Let's begin with the surface the binder covers. It belongs to a post-transcriptional regulator from Bacillales, and it is mostly helical, drawn from two separate stretches of the chain, with aromatic, aliphatic and charged side chains all on offer.

Here is the target: MAIEYEALFQKFLPALISKRNEFIMQGYKTVTVEDIWDVCVKKKWRKRNVQTLRPYEMVEDLFSLSTAQYMTYTQIKESKTSNWFSELNQDELQLLLHGNGSEEP

And here is the 93-residue minibinder we start from: SEEAAEAAEAGEPENPEAKRALVARMTELIEAGQMDDATRYFTQNVSKVTRRELLRFLGEQLDAAFDAGDEKAVSVLVKIIRIRRLYYKAKNQ

Folding the sequences together gives this model.
Amino acid sequence: MAIEYEALFQKFLPALISKRNEFIMQGYKTVTVEDIWDVCVKKKWRKRNVQTLRPYEMVEDLFSLSTAQYMTYTQIKESKTSNWFSELNQDELQLLLHGNGSEEP
Amino acid sequence: SEEAAEAAEAGEPENPEAKRALVARMTELIEAGQMDDATRYFTQNVSKVTRRELLRFLGEQLDAAFDAGDEKAVSVLVKIIRIRRLYYKAKNQ
Repeated sequence: MAIEYEALFQKFLPALISKRNEFIMQGYKTVTVEDIWDVCVKKKWRKRNVQTLRPYEMVEDLFSLSTAQYMTYTQIKESKTSNWFSELNQDELQLLLHGNGSEEP
Repeated sequence: SEEAAEAAEAGEPENPEAKRALVARMTELIEAGQMDDATRYFTQNVSKVTRRELLRFLGEQLDAAFDAGDEKAVSVLVKIIRIRRLYYKAKNQ
């Protein structure tokens, strides 16, 4: 899939890598810089003209992204594209929704 | 997300040289790959600058580095901003 605002994405890579490493240290082993960027573009900057934001504001928004916000976004995205939840019992499903996020099939 | 920082800095004297000295030394340490030393130096010296003035200064420096296309400066400033952010987050708990 194409990365929205790809030229800007490349310029923000140092901040994105720093944030990805933060999430990895918190146990989110499958997080990617692309996922973090997508959450920011699709949620934090949804109603903004991203190309007119100050770089400092964008870095602060990126660093303010919580694991909960990331988890909620990825879980919704995965539940729309996967049927694997149908094989889990209710307790396991609750743990997945509130505990560790799973990237990918 | 600056409201707590601004309240804490009320009444502090402004020292424009302190913010420049802090960022300059942080830059040296980060460029040398000495991230732990940079973090320690920040913690030991940040009281010499108001929270508000440091935030404003780092923002201006980052914006300028972005406009200039100075990728090395952007990378260093991002690391300083992260260290500052983690420091005040831990202090506010």

Every structure and every effect on binding you will meet is a computed best guess, and none has been measured.

The binder presents two helices. From helix 4, Leu55, Leu62, Asp63 and Phe66 reach the target, and from helix 5, Ser75, Val78, Ile81, Arg82 and Arg85. Each mutant is made from the best design so far, which I'll call the working design, and is judged against it.

We start with p.Arg82Glu, and the predicted interaction with the target suffers. In helix 5, the binder's arginine pairs with the target's Glu22, lies against its Phe63 and hydrogen-bonds to its Ser18. Glutamate keeps only the hydrogen bond, and binder Arg85 switches from target Glu60 to Glu22. Putting a shorter, negative side chain near an acid probably accounts for the loss.

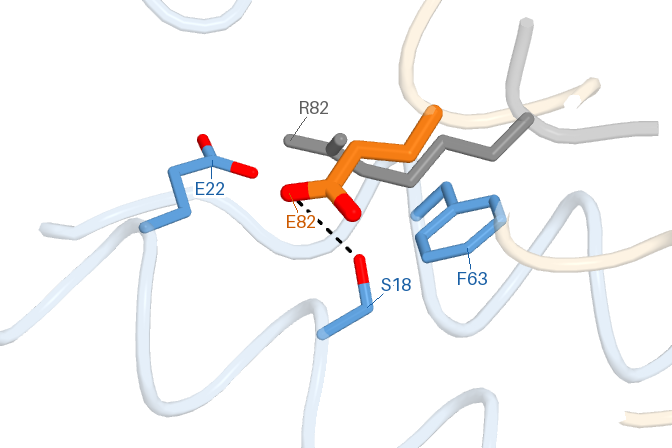
The replacement p.Arg82Glu, with the old side chain in gray, the new one in orange and target Ser18, Glu22 and Phe63 in blue. Throughout, dashed lines are the polar contacts of just the one model drawn; a bond that most other predictions lack is treated as absent in the text.

Relative to the working design, p.Arg85Lys makes the modelled interaction neither stronger nor weaker. Lysine, also in helix 5, preserves the salt bridge to target Glu60 and the contact with target Phe63, while a hydrogen bond moves from that residue's backbone to neighbouring Ser64. Either long, positive side chain seems to serve, and we keep arginine.

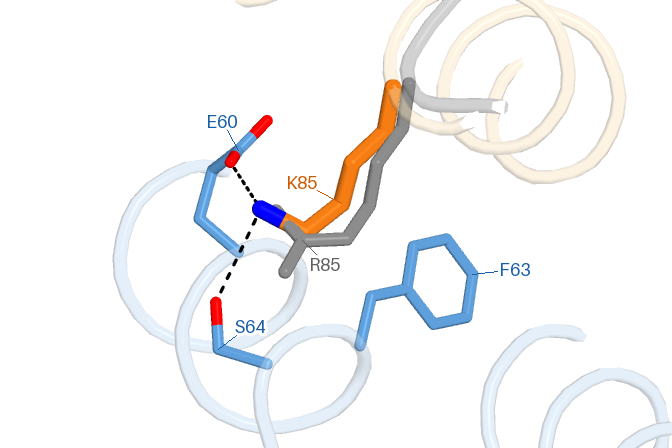
The replacement p.Arg85Lys beside target Glu60, Phe63 and Ser64.

Introducing p.Ser1Asn into the binder leaves its predicted affinity about the same. This residue sits in a loop at the very start of the chain, where neither side chain makes lasting contact with the target. Serine stays.

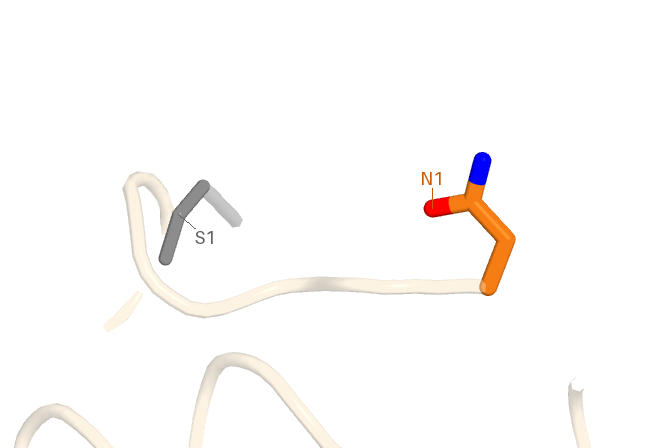
The replacement p.Ser1Asn, with the old binder laid onto the new pose and no target residue near enough to draw.

For p.Val74Asn, the model predicts impaired binding. This helix 5 valine only grazes target Lys11, and asparagine only grazes Lys11 and Pro14, yet the whole pose shifts. Binder Asp70 and Ile81 find new partners, while binder Leu62 leaves target Tyr56 and binder Val78 leaves target Ala15 and Phe63. The cost may lie in that rearrangement, though the local contacts don't explain why it happens.

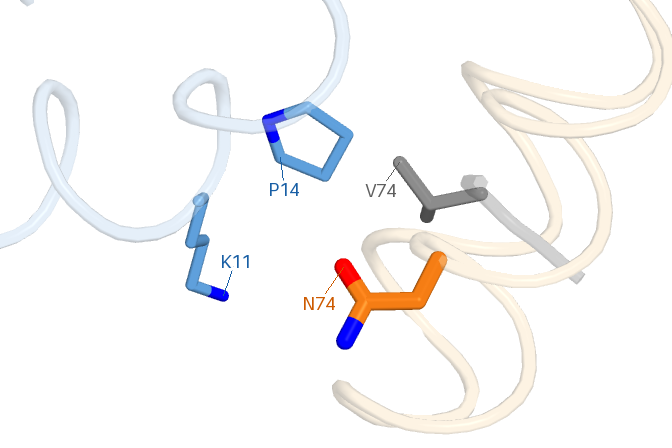
The replacement p.Val74Asn near target Lys11 and Pro14.

The computed interaction between the target and the p.Asp63Tyr mutant suffers badly. From helix 4, aspartate rests against target Arg54, forms a salt bridge with it, and hydrogen-bonds to the backbone of target Tyr56. With tyrosine, the binder can no longer be placed reliably. Presumably a bulky, neutral ring cannot stand in for a compact carboxylate that satisfies both a charge and a backbone group.

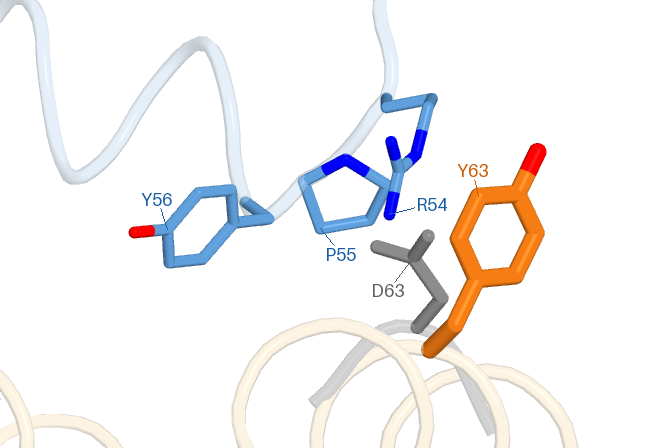
The p.Asp63Tyr mutant laid onto the earlier pose, with target Arg54, Pro55 and Tyr56.

Compared with the working design, p.Val78Arg makes the predicted interaction far weaker. Valine in helix 5 nestles against target Ala15 and Phe63, whereas the mutant has no dependable docking arrangement. A likely reason is that this nonpolar patch offers a charged group nothing in exchange for the water it must shed.

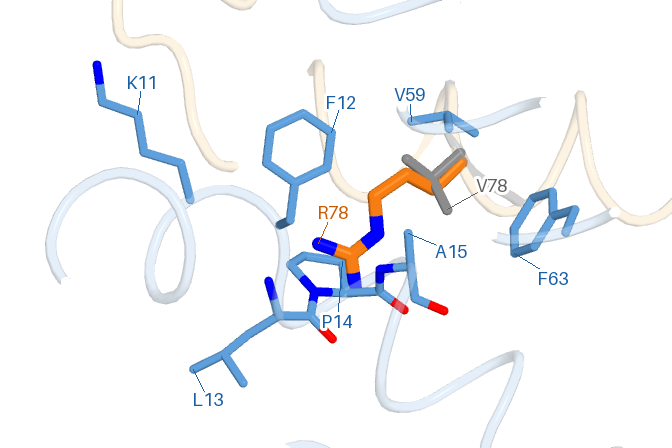
The p.Val78Arg mutant laid onto the earlier pose, with target Lys11 through Ala15, Val59 and Phe63.

Introducing p.Val78Asn sharply decreases the expected affinity. Again the binder's placement is uncertain, so we have no new contacts to trust. Asparagine is close to valine in size, which suggests that the trouble beside target Ala15 and Phe63 is polarity more than bulk.

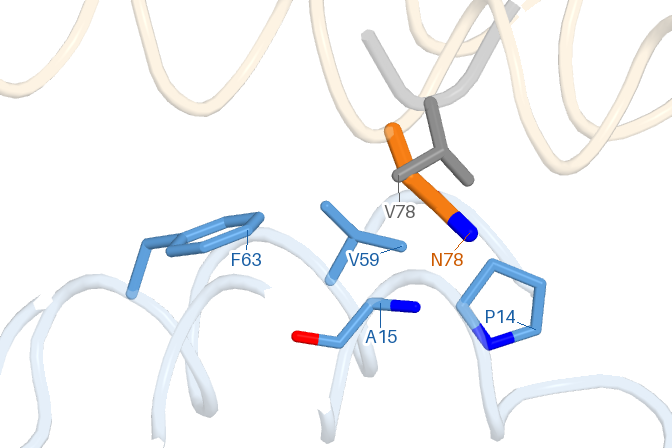
The replacement p.Val78Asn among target Pro14, Ala15, Val59 and Phe63.

The prediction for p.Arg85Thr is impaired binding. Threonine makes no stable contact with the target, giving up arginine's hold on target Glu60 and Phe63. New contacts appear elsewhere, including a hydrogen bond from binder Arg84 to target Tyr56, but they apparently cannot make up for the lost reach and charge.

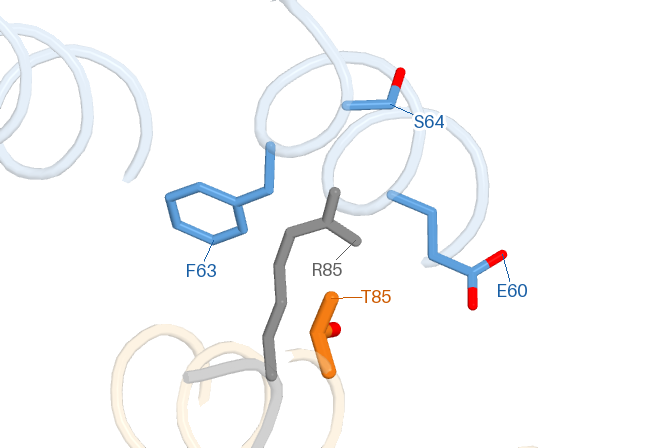
The replacement p.Arg85Thr with target Glu60, Phe63 and Ser64.

With the p.Phe66Gly mutant, the modelled interaction suffers greatly. The helix 4 phenylalanine lies against target Lys11, Phe12 and Pro55, spanning both stretches of the site. Without it, no convincing complex emerges. Glycine removes all of that side-chain packing, and its flexibility may also loosen the helix.

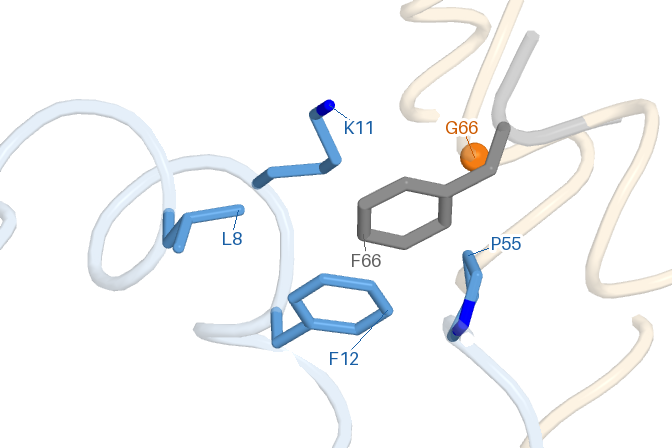
The replacement p.Phe66Gly with target Leu8, Lys11, Phe12 and Pro55.

Relative to the working design, p.Arg85Glu makes the computed interaction weaker. Glutamate still touches target Phe63, but loses the hydrogen bond to its backbone and the salt bridge to target Glu60. Put this beside lysine and threonine, and the position appears to prefer length combined with positive charge.

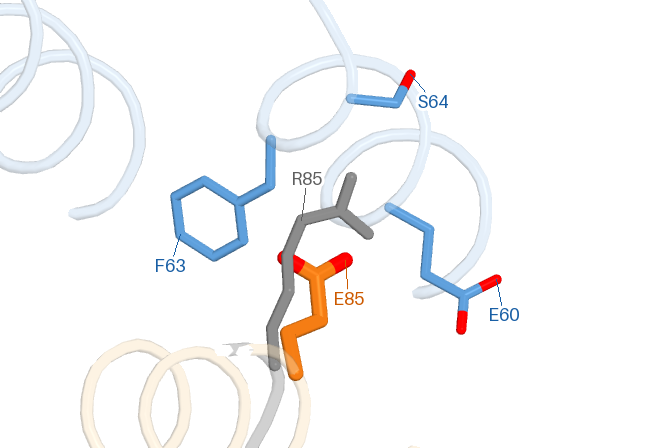
The replacement p.Arg85Glu beside target Glu60, Phe63 and Ser64.

Introducing p.Phe66Tyr decreases the binder's predicted affinity. The ring still meets target Lys11, Phe12 and Pro55, and tyrosine even adds a hydrogen bond to the Lys11 backbone. So the contacts alone don't explain the result. Perhaps burying a hydroxyl costs more than that bond repays.

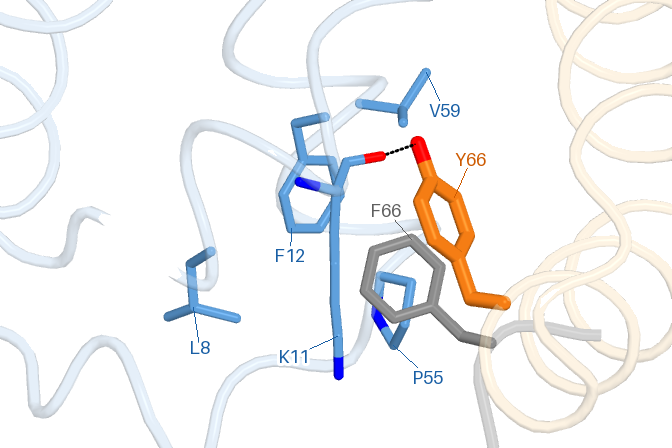
The replacement p.Phe66Tyr among target Leu8, Lys11, Phe12, Pro55 and Val59.

For p.Leu55Tyr, the model predicts improved binding. Leucine in helix 4 touches only target Tyr56, while tyrosine keeps that contact and extends to target Glu60. The longer side chain probably helps by covering more of the surface. This mutant becomes our working design.

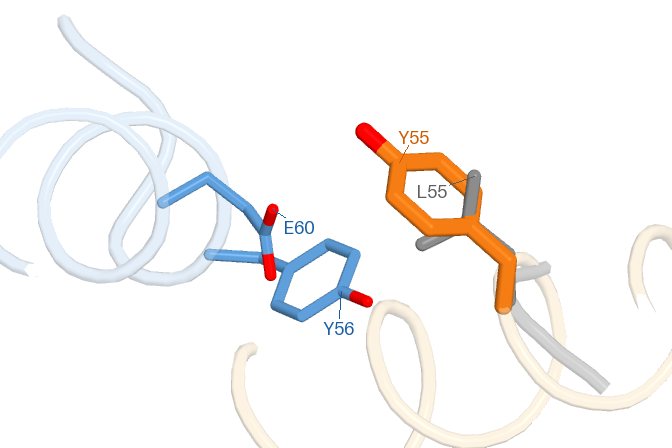
The replacement p.Leu55Tyr beside target Tyr56 and Glu60.

The predicted interaction between the target and the p.Phe66His mutant suffers severely. Histidine retains phenylalanine's partners, target Lys11, Phe12 and Pro55, although binder Tyr55 slips away from target Glu60. That is little visible change for so large a drop. Taken with glycine and tyrosine, it suggests that this spot wants a full-sized, wholly nonpolar ring.

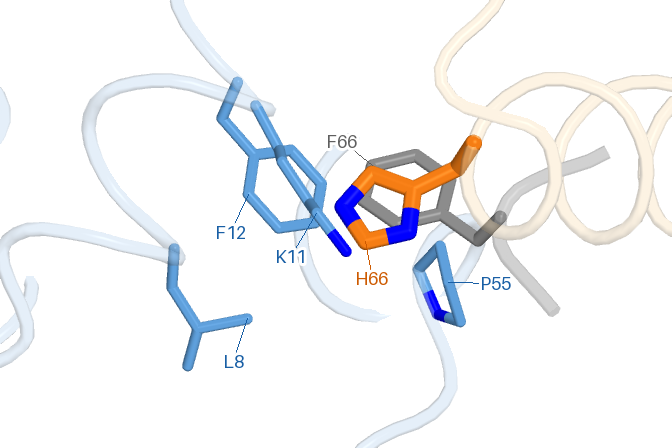
The replacement p.Phe66His with target Leu8, Lys11, Phe12 and Pro55.

Against the working design, p.Val78Tyr makes the modelled interaction neither stronger nor weaker. Valine at this stage touches target Pro14, Ala15 and Phe63. Tyrosine trades Phe63 for the target's Phe12 and Val59, and hydrogen-bonds to its Lys11 backbone. There is evidently room here, and the ring may supply the nonpolar surface that arginine and asparagine do not. We keep valine.

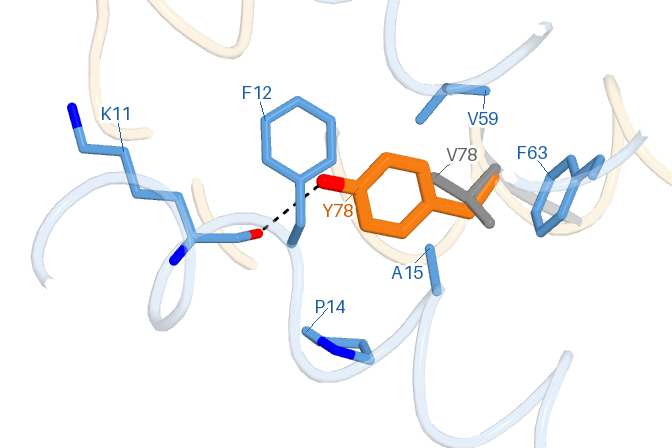
The replacement p.Val78Tyr, with the old binder laid onto the new pose, among target Lys11, Phe12, Pro14, Ala15, Val59 and Phe63.

Introducing p.Tyr55Arg into the binder increases its expected affinity. Arginine still lies along target Tyr56, and it turns the simple contact with target Glu60 into a salt bridge. Binder Arg85 loses its own bridge to that glutamate, but the exchange seems worthwhile, perhaps because one side chain now suits both the ring and the acid. We carry Arg55 forward.

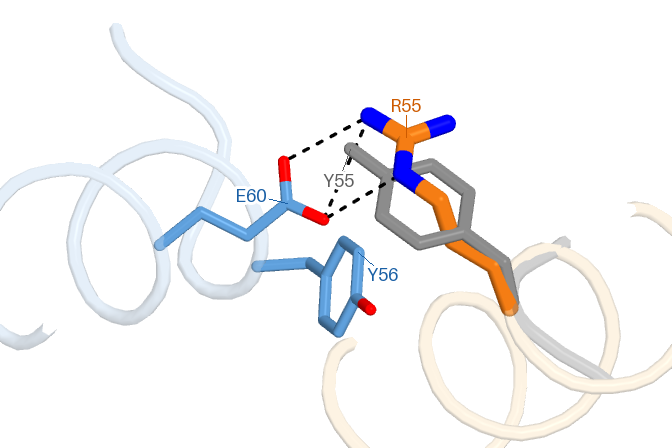
The replacement p.Tyr55Arg beside target Tyr56 and Glu60.

The prediction for p.Leu58Phe is essentially unaltered binding. This helix 4 leucine just brushes target Tyr56, and phenylalanine makes no persistent contact at all. Extra hydrophobic surface presumably earns nothing unless it meets the target, and leucine remains.

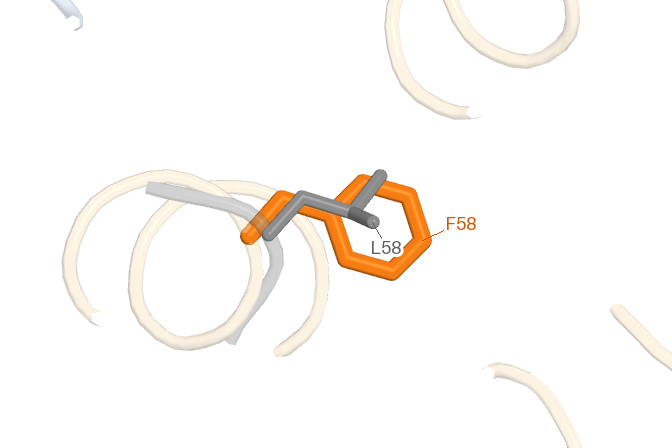
The replacement p.Leu58Phe, with no target residue close enough to draw.

The computed interaction between the target and the p.Leu62Tyr mutant benefits. From helix 4, leucine sits against target Tyr56 and Val59, and tyrosine holds on to these while reaching target Pro55. The backbone of binder Phe66 also gains a hydrogen bond to target Lys11, though binder Ser75 and Val78 lose touch with target Pro14 and Phe63, respectively. Aromatic rings often stack well against proline, which may explain the gain. Tyr62 joins the working design.

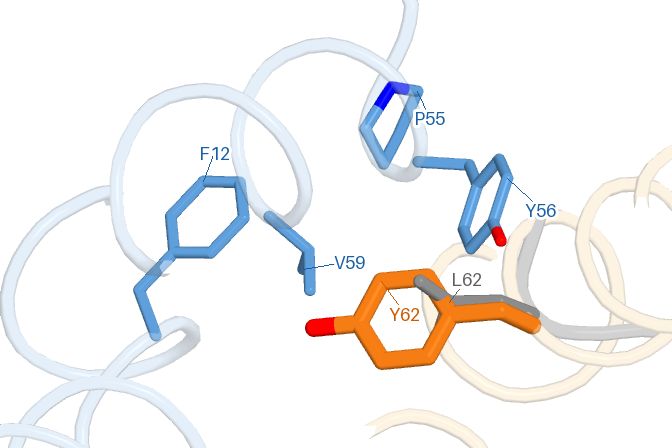
The replacement p.Leu62Tyr among target Phe12, Pro55, Tyr56 and Val59.

Relative to the working design, p.Gly59Trp makes the predicted interaction much weaker. Glycine in helix 4 scarcely reaches target Arg54 and Tyr56, while tryptophan presses against both. Added contact does not by itself explain a loss. My inference is that the large ring crowds the place where binder Asp63 engages those same residues.

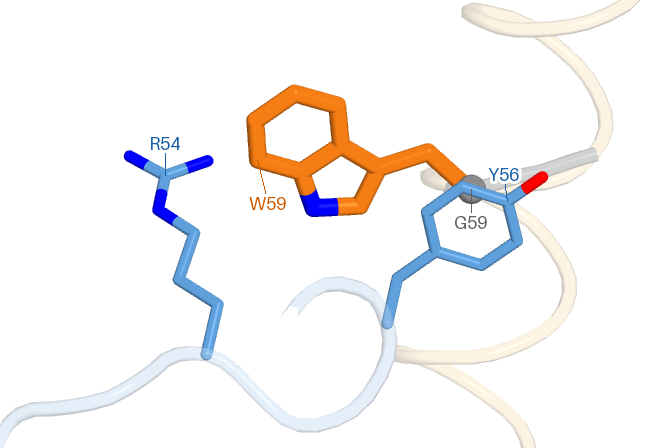
The replacement p.Gly59Trp beside target Arg54 and Tyr56.

Introducing p.Ile81Phe decreases the modelled affinity. Isoleucine in helix 5 leans on target Tyr56 and Phe63. Phenylalanine keeps both and adds target Val59, while binder Arg85 loses contact with target Ser64. The cause isn't obvious, but the rigid ring may fit this space less comfortably than a branched chain. Isoleucine stays.

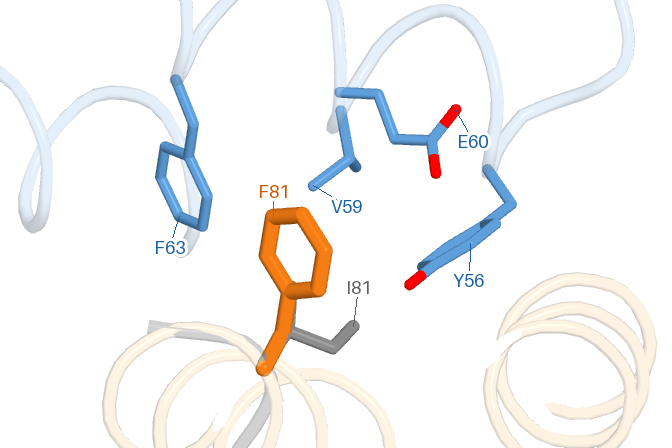
The replacement p.Ile81Phe among target Tyr56, Val59, Glu60 and Phe63.

That leaves p.Leu55Arg+p.Leu62Tyr as the best design overall. It is predicted to bind far better than the start, with a confidently modelled interface.

Here is its sequence: SEEAAEAAEAGEPENPEAKRALVARMTELIEAGQMDDATRYFTQNVSKVTRRELRRFLGEQYDAAFDAGDEKAVSVLVKIIRIRRLYYKAKNQ

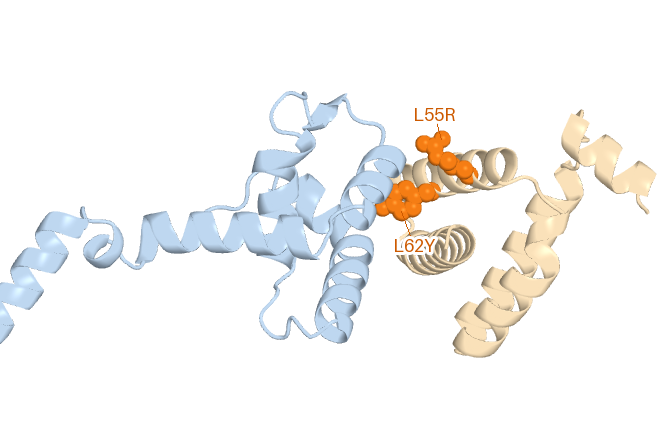
The whole final complex, with the target in pale blue, the binder in pale orange and the side chains that differ from the start as orange spheres.

So what does this target want from a binder? On helix 4, the predictions favor Asp63, to engage target Arg54 and the Tyr56 backbone, and Phe66, as a nonpolar ring against target Leu8, Lys11, Phe12 and Pro55. They favor tyrosine at binder position 62, covering target Pro55, Tyr56 and Val59, and arginine at position 55, lying along target Tyr56 and pairing with Glu60.

On helix 5, they favor nonpolar surface at position 78, from valine or tyrosine, with valine retained at 74 and isoleucine at 81. They also favor long, positive side chains beside target Phe63: arginine at 82, and arginine or lysine at 85. In the final model those two arginines contribute packing and hydrogen bonds without their original salt bridges, so charge pairing is probably only part of their value.

The predictions argue against acids at binder positions 82 and 85, a short side chain at 85, strongly polar residues at 74 and 78, and any of the tested departures from Phe66. They also discourage large rings at 59, 63 and 81, even where, as at 59 and 81, the ring touches more of the target.